# Editing a minibinder against the Fe-S cluster assembly protein HesB

The target is HesB from Angustibacter: MLTLTDQAVDVVRGLTQSPQAPEHAGLRLAPGGEGLELSVVSDPMPGDDVIDNEGVRVFVEPQASQLLEEQTLDASVTDGQVSFFLAGPAAQ

The starting binder is a 93-residue miniprotein: RIRIREHIEEARERGRFVFVLVPVDDEEELREYVEEELREYVEEYGYEVEYEDDAYIVYAVDEDGDRREIVRVSISFFEFGGILYGNISFVAR

Backbone model:
């Protein structure tokens, strides 16, 4: 199961939750390119796995779930740019 | 604005995926920027880059001329909240 750091939760909250944001918005991880693509969406797709951390949602397309097993999503913001990082427990 | 080489090195150090989200006005402008930054990066280090399968593939070249893939850079776009975002993905090998 994918785990989010506290910083990643804060960053996703900032991207997905505002007074004008759709109620069910979340970060989406799906297969793409050589593994994964990341986007922000207004609703999950049918069949998505939903990870909910204090109302902050990450949606995972089922075909991406094995790539995210035991992975940790971290995030940072530098000069207004948002970056996300995926690492496994042994990659630290 | 976006330091592509820093994110390449970050992906190589972490051994995984790095995603950079940036609001953009024009998809072509971001693509051109990434291409120019990659061109400069490969020229500086004696690397090579090819575009294949919707990704920029960066190769290190050894003394014998043999190539080794070190990172793939791809770009996708999505709209959220009326803003067009570019997602620049870095996948290290």
């Amino acid at each position: 199961m994918l785990t989010l750091t506290d910083q990643a939760v804060d960053v996703v909250r900032g991207l997905t939750q505002s007074p004008q944001a759709p109620e069910h918005a979340g970060l989406r991880l799906a297969p793409g390119g050589e593994g994964l693509e990341l986007s922000v969406v207004s609703d999950p797709m049918p069949g998505d796995d939903v990870i909910d951390n204090e109302g902050v949602r990450v949606f995972v397309e089922p075909q991406a779930s094995q790539l995210l097993e035991e992975q940790t999503l971290d995030a940072s913001v530098t000069d207004g740019q948002v970056s996300f990082f995926l690492a496994g427990p042994a990659a630290q | 604005r976006i330091r592509i080489r820093e994110h390449i090195e970050e992906a190589r150090e972490r051994g995984r995926f790095v995603f950079v989200l940036v609001p953009v006005d024009d998809e072509e402008e971001l693509r051109e920027y990434v291409e120019e930054e990659l061109r400069e990066y490969v020229e500086e280090y004696g690397y090579e880059v090819e575009y294949e399968d919707d990704a920029y593939i960066v190769y290190a070249v050894d003394e014998d001329g043999d190539r080794r893939e070190i990172v793939r850079v791809s770009i996708s776009f999505f709209e959220f909240g009326g803003i067009l975002y570019g997602n620049i993905s870095f996948v290290a090998r």

The binder's first strand pairs with the target strand spanning Val82 to Leu86. Its fourth strand lies along target Glu34 to Val41 and reaches the loop around target Pro22. Every structure here is computed, as is every verdict on whether binding rises, falls or holds; nothing is measured.

## The first and fourth strands

A first look at Phe17Arg suggests that it helps predicted binding. This first-strand residue keeps its backbone pairing with target Leu86 and its packing against Leu36 and Leu86. It gives up contact with target Gly35 but gains a hydrogen bond to the backbone of Glu34. Arginine probably suits the spot because it combines a greasy stem with a polar tip. This variant becomes the working design.

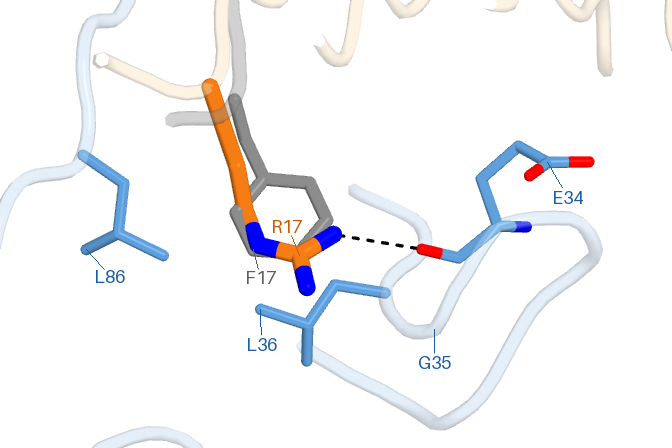
Phe17Arg beside target Glu34, Gly35, Leu36 and Leu86, with the old side chain gray, the new one orange and the target blue. Each close-up shows one of several predicted models, with close polar atoms joined by dashes; only those that persist from model to model count as bonds in the text.

Consider Phe78Asn + Glu79Lys + Phe80Ala, which sharply worsens predicted binding. All three lie in the fourth strand. Asn78 trades packing on target Val40 for a hydrogen bond to its backbone, Ala80 loses target Ala25 and Val41, and position 79 hardly participates either way. Removing two rings from a largely nonpolar surface is the likely cost, though binder Arg17 also loses its bond to target Glu34.

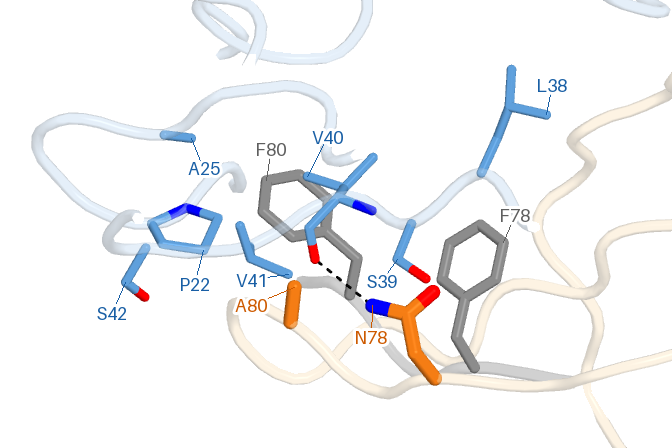
Phe78Asn and Phe80Ala near target Pro22, Ala25 and Ser39 to Val41.

Arg3Lys + Glu10Gln + Ser76Arg seems to leave modelled affinity intact. In the fourth strand, Arg76 replaces serine's hydrogen bond to target Glu37 with a salt bridge. Meanwhile, Lys3 in the N-terminal loop loses a salt bridge to target Asp79, and Gln10 in the first helix only grazes target Phe85. Gains and losses may cancel, and the working design stays.

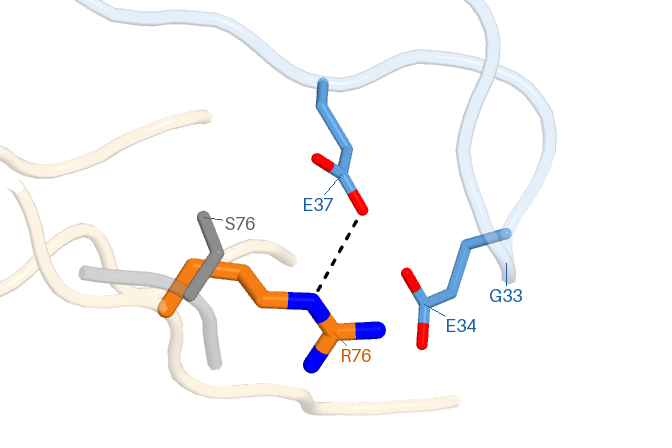
Ser76Arg beside target Glu34 and Glu37.

With Val18Ala, the binder is expected to bind less well. This first-strand residue touches target Phe85 before and after, but a lone methyl presumably covers less of the ring, and alanine favors strands less than valine does. A new hydrogen bond from binder His7 to target Ser83 does not compensate.

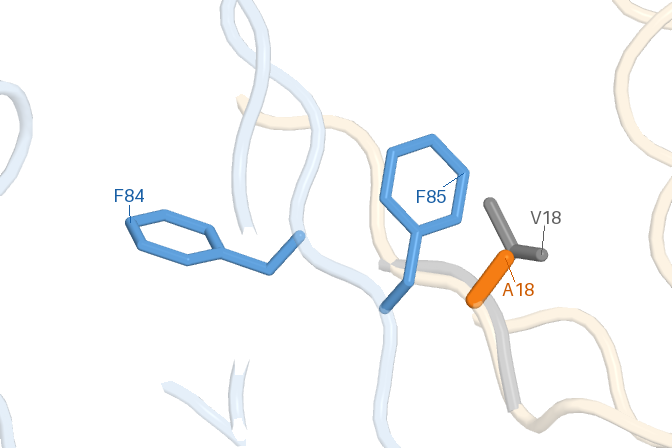
Val18Ala beside target Phe84 and Phe85.

Next is Arg16Lys + Leu21Ile + Phe80Tyr, which appears to hurt predicted binding. Tyr80 keeps the ring's contacts and adds a hydrogen bond to the backbone of target Thr16, while Ile21 preserves leucine's first-strand contacts. Lys16, in the loop before that strand, pairs with the backbone of target Leu86 but loses arginine's packing on Phe85 and Ala87. That loss is a plausible cause, though it is not isolated.

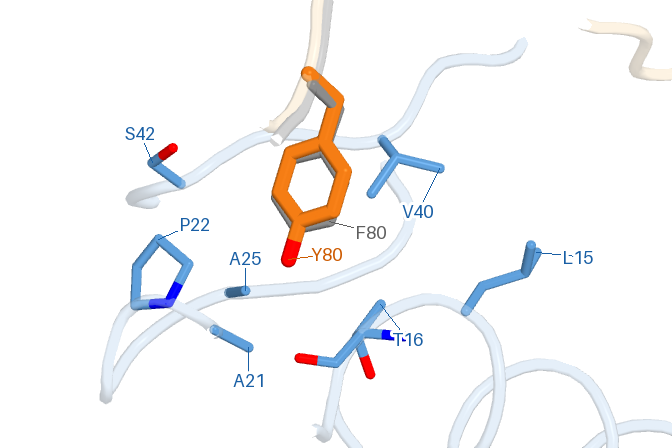
Phe80Tyr among target Thr16, Pro22, Ala25 and Val40.

## Around target Glu34 and Pro22

Take Ala55Val, which leaves predicted binding about where it was. In the third strand, alanine only brushes target Glu34, whereas valine packs against it. Extra hydrocarbon beside a charged side chain apparently buys little, and the edit is not kept.

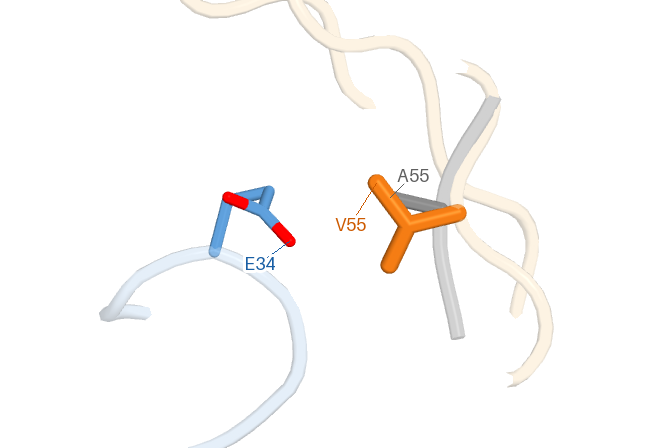
Ala55Val beside target Glu34.

Phe80Leu seems to diminish computed affinity greatly. The phenylalanine spans target Pro22, Ala25, Val40 and Val41; leucine keeps Pro22 and Val40 and picks up Ala21, but loses the others. In this background, a broad ring appears to cover the patch better than a branched chain.

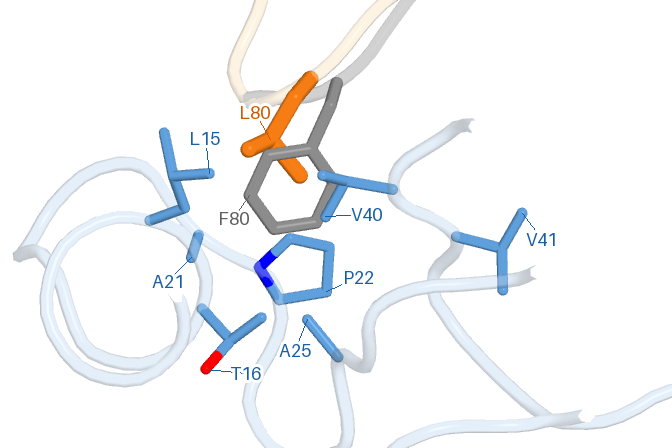
Phe80Leu near target Ala21, Pro22, Ala25, Val40 and Val41.

If Arg17Met + Leu30Ile is introduced, predicted binding is far weaker. Methionine retains the packing on target Leu36 and Leu86 but cannot reproduce the hydrogen bond to the Glu34 backbone. Position 30, in the second helix, has no lasting target contact with either residue. The missing polar tip is the natural suspect, although an internal effect of Ile30 remains possible.

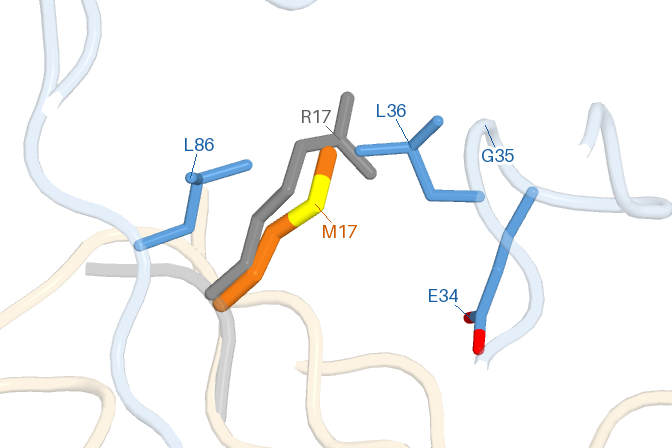
Arg17Met beside target Glu34, Leu36 and Leu86.

## The binder's body and the face over target Phe85

Glu6Asp + Tyr33Ile + Phe90Ile looks helpful to predicted binding. These positions, in the first helix, second helix and fifth strand, make no sustained target contact before or after. Binder Ile2 gains a backbone hydrogen bond to target Gln81, perhaps through a small adjustment of the fold, but the contacts do not reveal which edit matters. All three enter the working design.

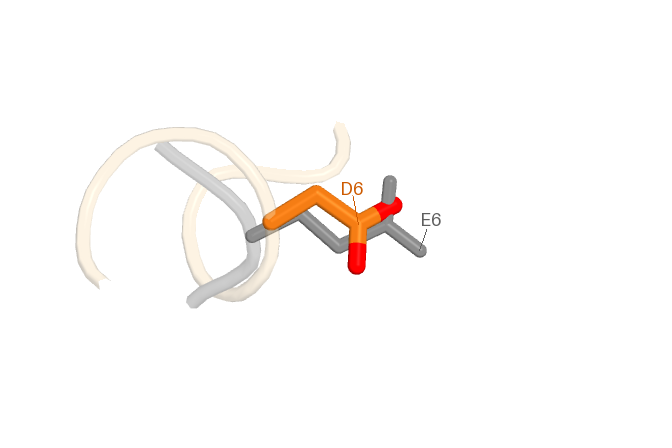
Glu6Asp, with no target residue close enough to draw.

Consider Val18Ala on this new background, where it again worsens predicted binding. Alanine still touches target Phe85, but binder Arg16 comes off that ring and Ile2 loses its bond to target Gln81. The repeat suggests that valine helps seat this part of the binder.

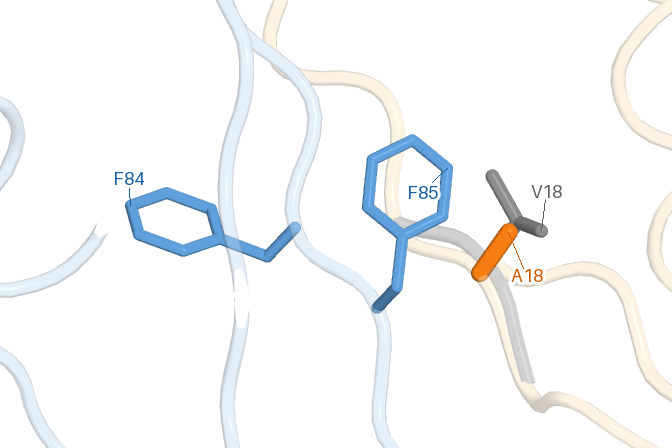
Val18Ala next to target Phe84 and Phe85.

Arg1Ser + Phe80Leu seems to preserve modelled affinity. The N-terminal residue only skims target Gln81 in either form, and Leu80 again loses target Ala25 and Val41. The contacts do not explain why leucine is tolerated this time; Ser1 or the altered background may offset it. Neither edit is adopted here.

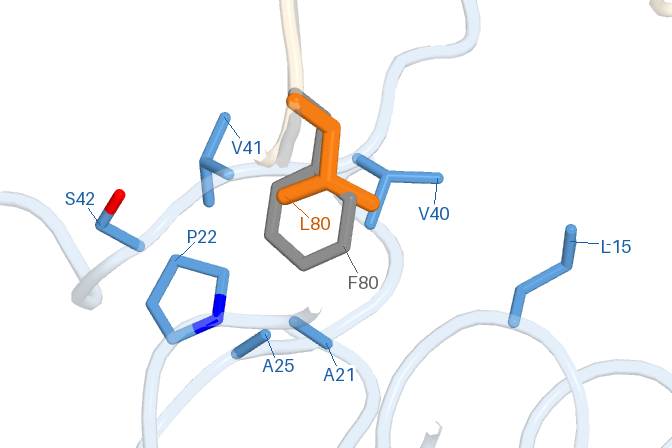
Phe80Leu near target Pro22, Ala25, Val40 and Val41.

With Ile2Leu + Val18Leu, the binder is predicted to bind worse. Leu2 keeps the backbone bond to target Gln81, and Leu18 still rests on target Phe85, so no lost contact accounts for the result. Since alanine also does poorly at 18, valine's size and beta-branching may be what fits, though Leu2 could share the blame.

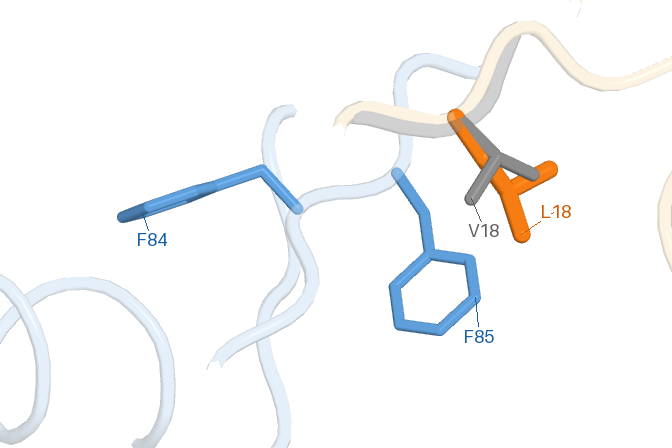
Val18Leu beside target Phe84 and Phe85.

## The binder's loops and the strand pairing

Arg16Gly + Ile70Val + Gly81Val appears to hurt predicted binding. Binder Arg16 by now forms a salt bridge with target Asp74 and packs on Phe85 and Ala87. Glycine does none of this, although binder Arg14 partly steps in. Val70, in the fourth strand, stays clear of the target, while Val81, in the following loop, gains packing on target Gln20 and Ala21. The lost arginine seems the likeliest cost.

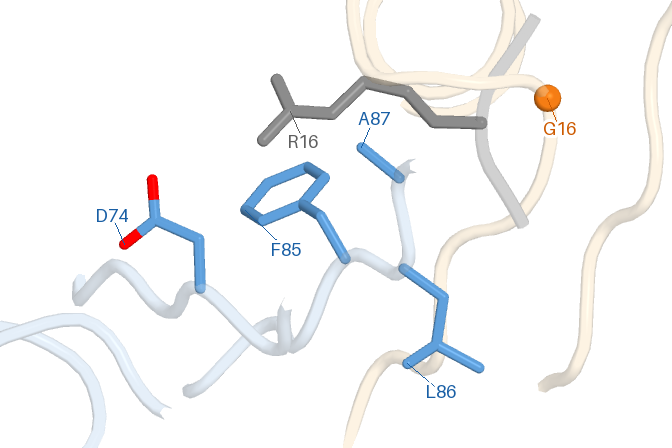
Arg16Gly near target Asp74, Phe85 and Ala87.

Now take Arg1Tyr + Arg3Tyr, which lowers predicted binding. Position 1 remains marginal against target Gln81, while Tyr3 loses arginine's hydrogen bond to the backbone of target Thr78. Lysine at 3 also loses contact, yet in a neutral variant, so the trouble may lie in removing positive charge near target Asp79.

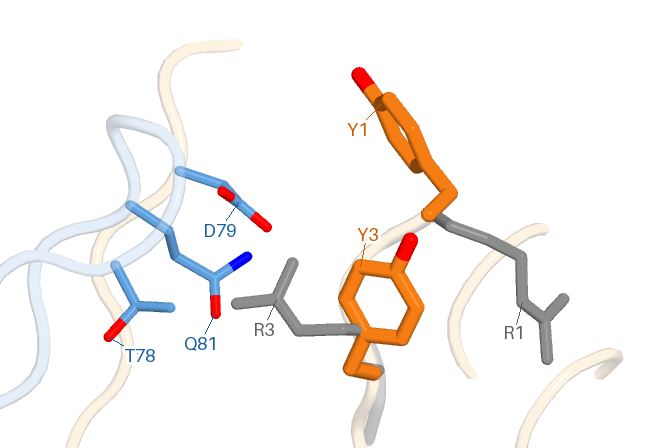
Arg1Tyr and Arg3Tyr near target Thr78, Asp79 and Gln81.

The reversion Arg17Phe seems to diminish computed affinity severely. The ring regains target Gly35 but loses the hydrogen bond to the Glu34 backbone. Binder Ile2 and Asn87 also lose their bonds to target Gln81 and Leu38. Together with the methionine variant, this argues that nonpolar packing alone falls short at 17.

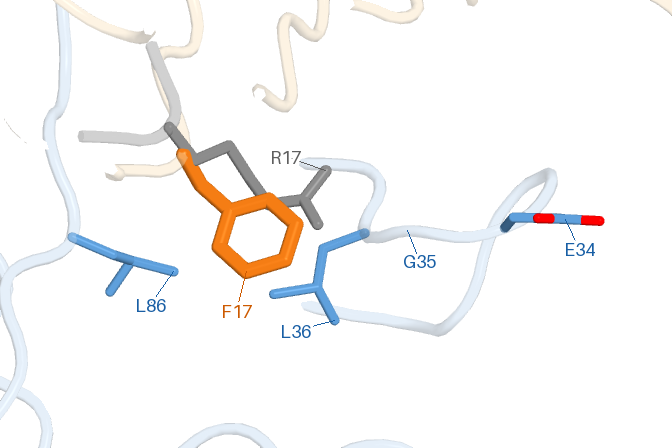
Arg17Phe beside target Glu34, Gly35, Leu36 and Leu86.

If Arg16Val + Leu21Val + Phe78Tyr is introduced, weaker binding is expected. Val16 keeps target Ala87 but loses Asp74 and Phe85. Val21 maintains the strand pairing and packs on target Val82 and Phe84, but no longer reaches Leu38. Tyr78 sits on target Ser39 and Val40 as phenylalanine does. Either shortened side chain could be responsible.

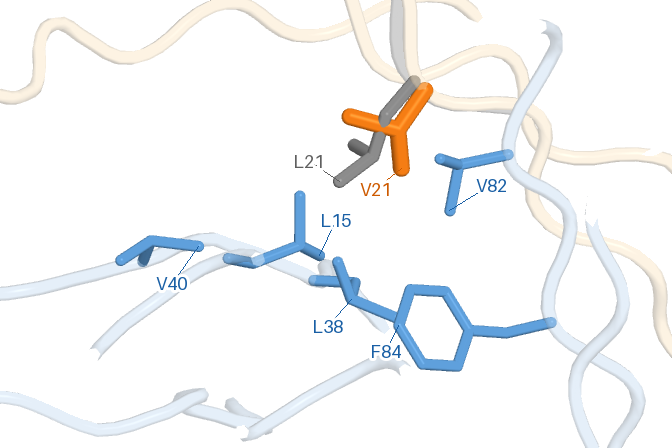
Leu21Val among target Leu38, Val82 and Phe84.

## The rim and center of the site

Arg1Ser + Gly81Val appears to help predicted binding. Ser1, like the arginine, scarcely meets target Gln81. Binder Val81 lightly touches target Gln20, Ala21 and Pro22, where glycine has no stable contact. It may add nonpolar cover or stiffen its loop, but neither edit is tested alone. Both join the working design.

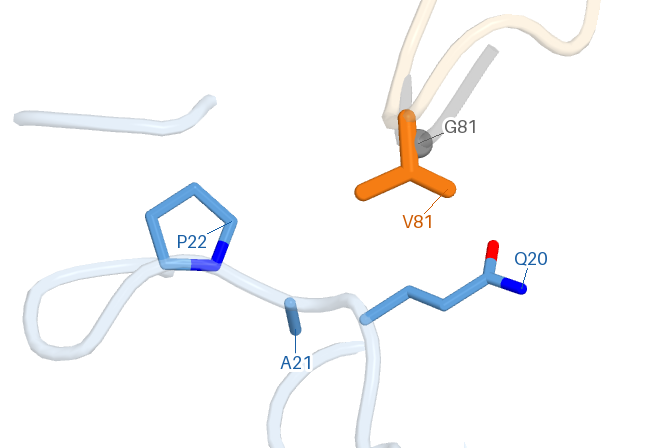
Gly81Val beside target Gln20, Ala21 and Pro22.

Consider Val18Leu + Phe80Val, which greatly worsens predicted binding. Leu18 stays on target Phe85, but Val80 retains only target Val40, abandoning Ala21, Pro22, Ala25 and Val41. Binder Ser76 also releases target Glu37. The uncovered patch probably matters, and Leu18 may add to the loss.

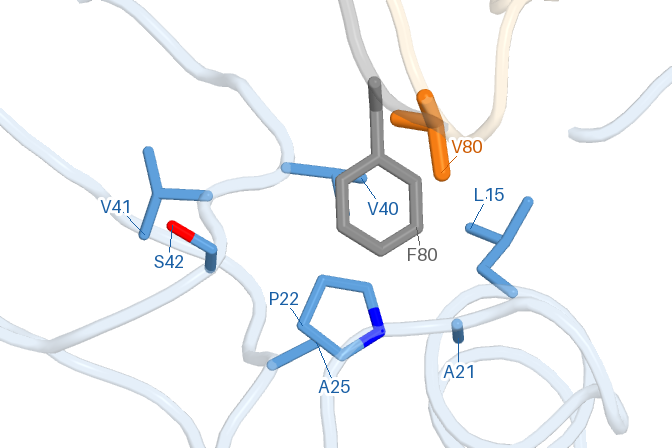
Phe80Val near target Ala21, Pro22, Ala25, Val40 and Val41.

Arg3Tyr + Phe19Asp seems to reduce modelled affinity. Tyr3 loses hydrogen bonds to target Thr78 and Gln81. In the first strand, Phe19 packs on target Leu36, Leu38 and Phe84; Asp19 keeps only Leu36 of these, and its backbone pairs with target Leu86 instead of Phe84. The binder adopts a different pose, plausibly because a carboxylate is costly to bury there.

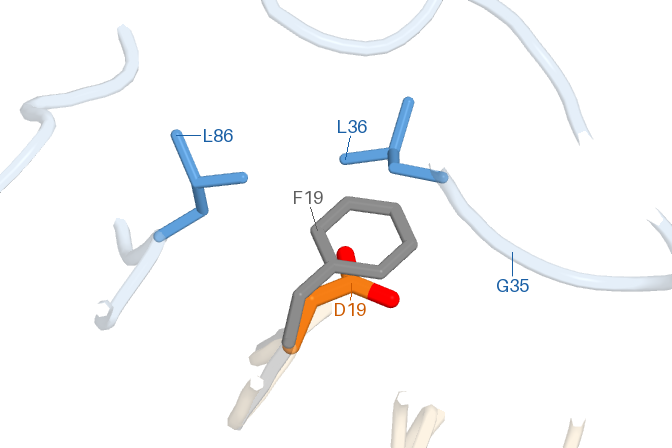
Phe19Asp near target Gly35, Leu36 and Leu86, with the old binder superimposed on the new pose.

## What HesB wants from a binder

The best design carries Arg1Ser + Glu6Asp + Phe17Arg + Tyr33Ile + Gly81Val + Phe90Ile. It is predicted to bind far better than the starting binder, with a confidently modelled interface.

Its sequence is: SIRIRDHIEEARERGRRVFVLVPVDDEEELREIVEEELREYVEEYGYEVEYEDDAYIVYAVDEDGDRREIVRVSISFFEFVGILYGNISIVAR

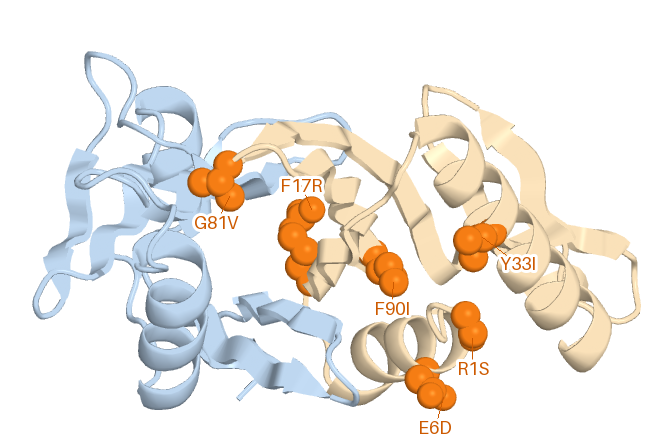
The final complex, with the target pale blue, the binder pale orange and the side chains that differ from the start as orange spheres.

The predictions favor a first strand paired with target Val82 to Leu86. The firmest preferences are arginine at binder position 17, packing on target leucines while bonding to the Glu34 backbone, and valine at 18 against target Phe85. Variants with several edits also support Phe19 and Leu21 over target Leu38 and Phe84, and Arg16 reaching target Asp74 and Phe85.

In the fourth strand, they favor broad nonpolar side chains, with Phe78 on target Ser39 and Val40, and Phe80 across the Pro22 patch. Leucine at 80 is tolerated in only one of two settings. At the rim, a basic residue at binder position 3 and the pairing of Ser1 with Val81 look suitable, while extra contact at 55 or 76 shows no clear benefit.

The models argue against a purely nonpolar residue at 17 and alanine at 18. Less conclusively, they disfavor leucine at 18, short side chains at 16 or 80, tyrosine at 3 and a buried charge at 19.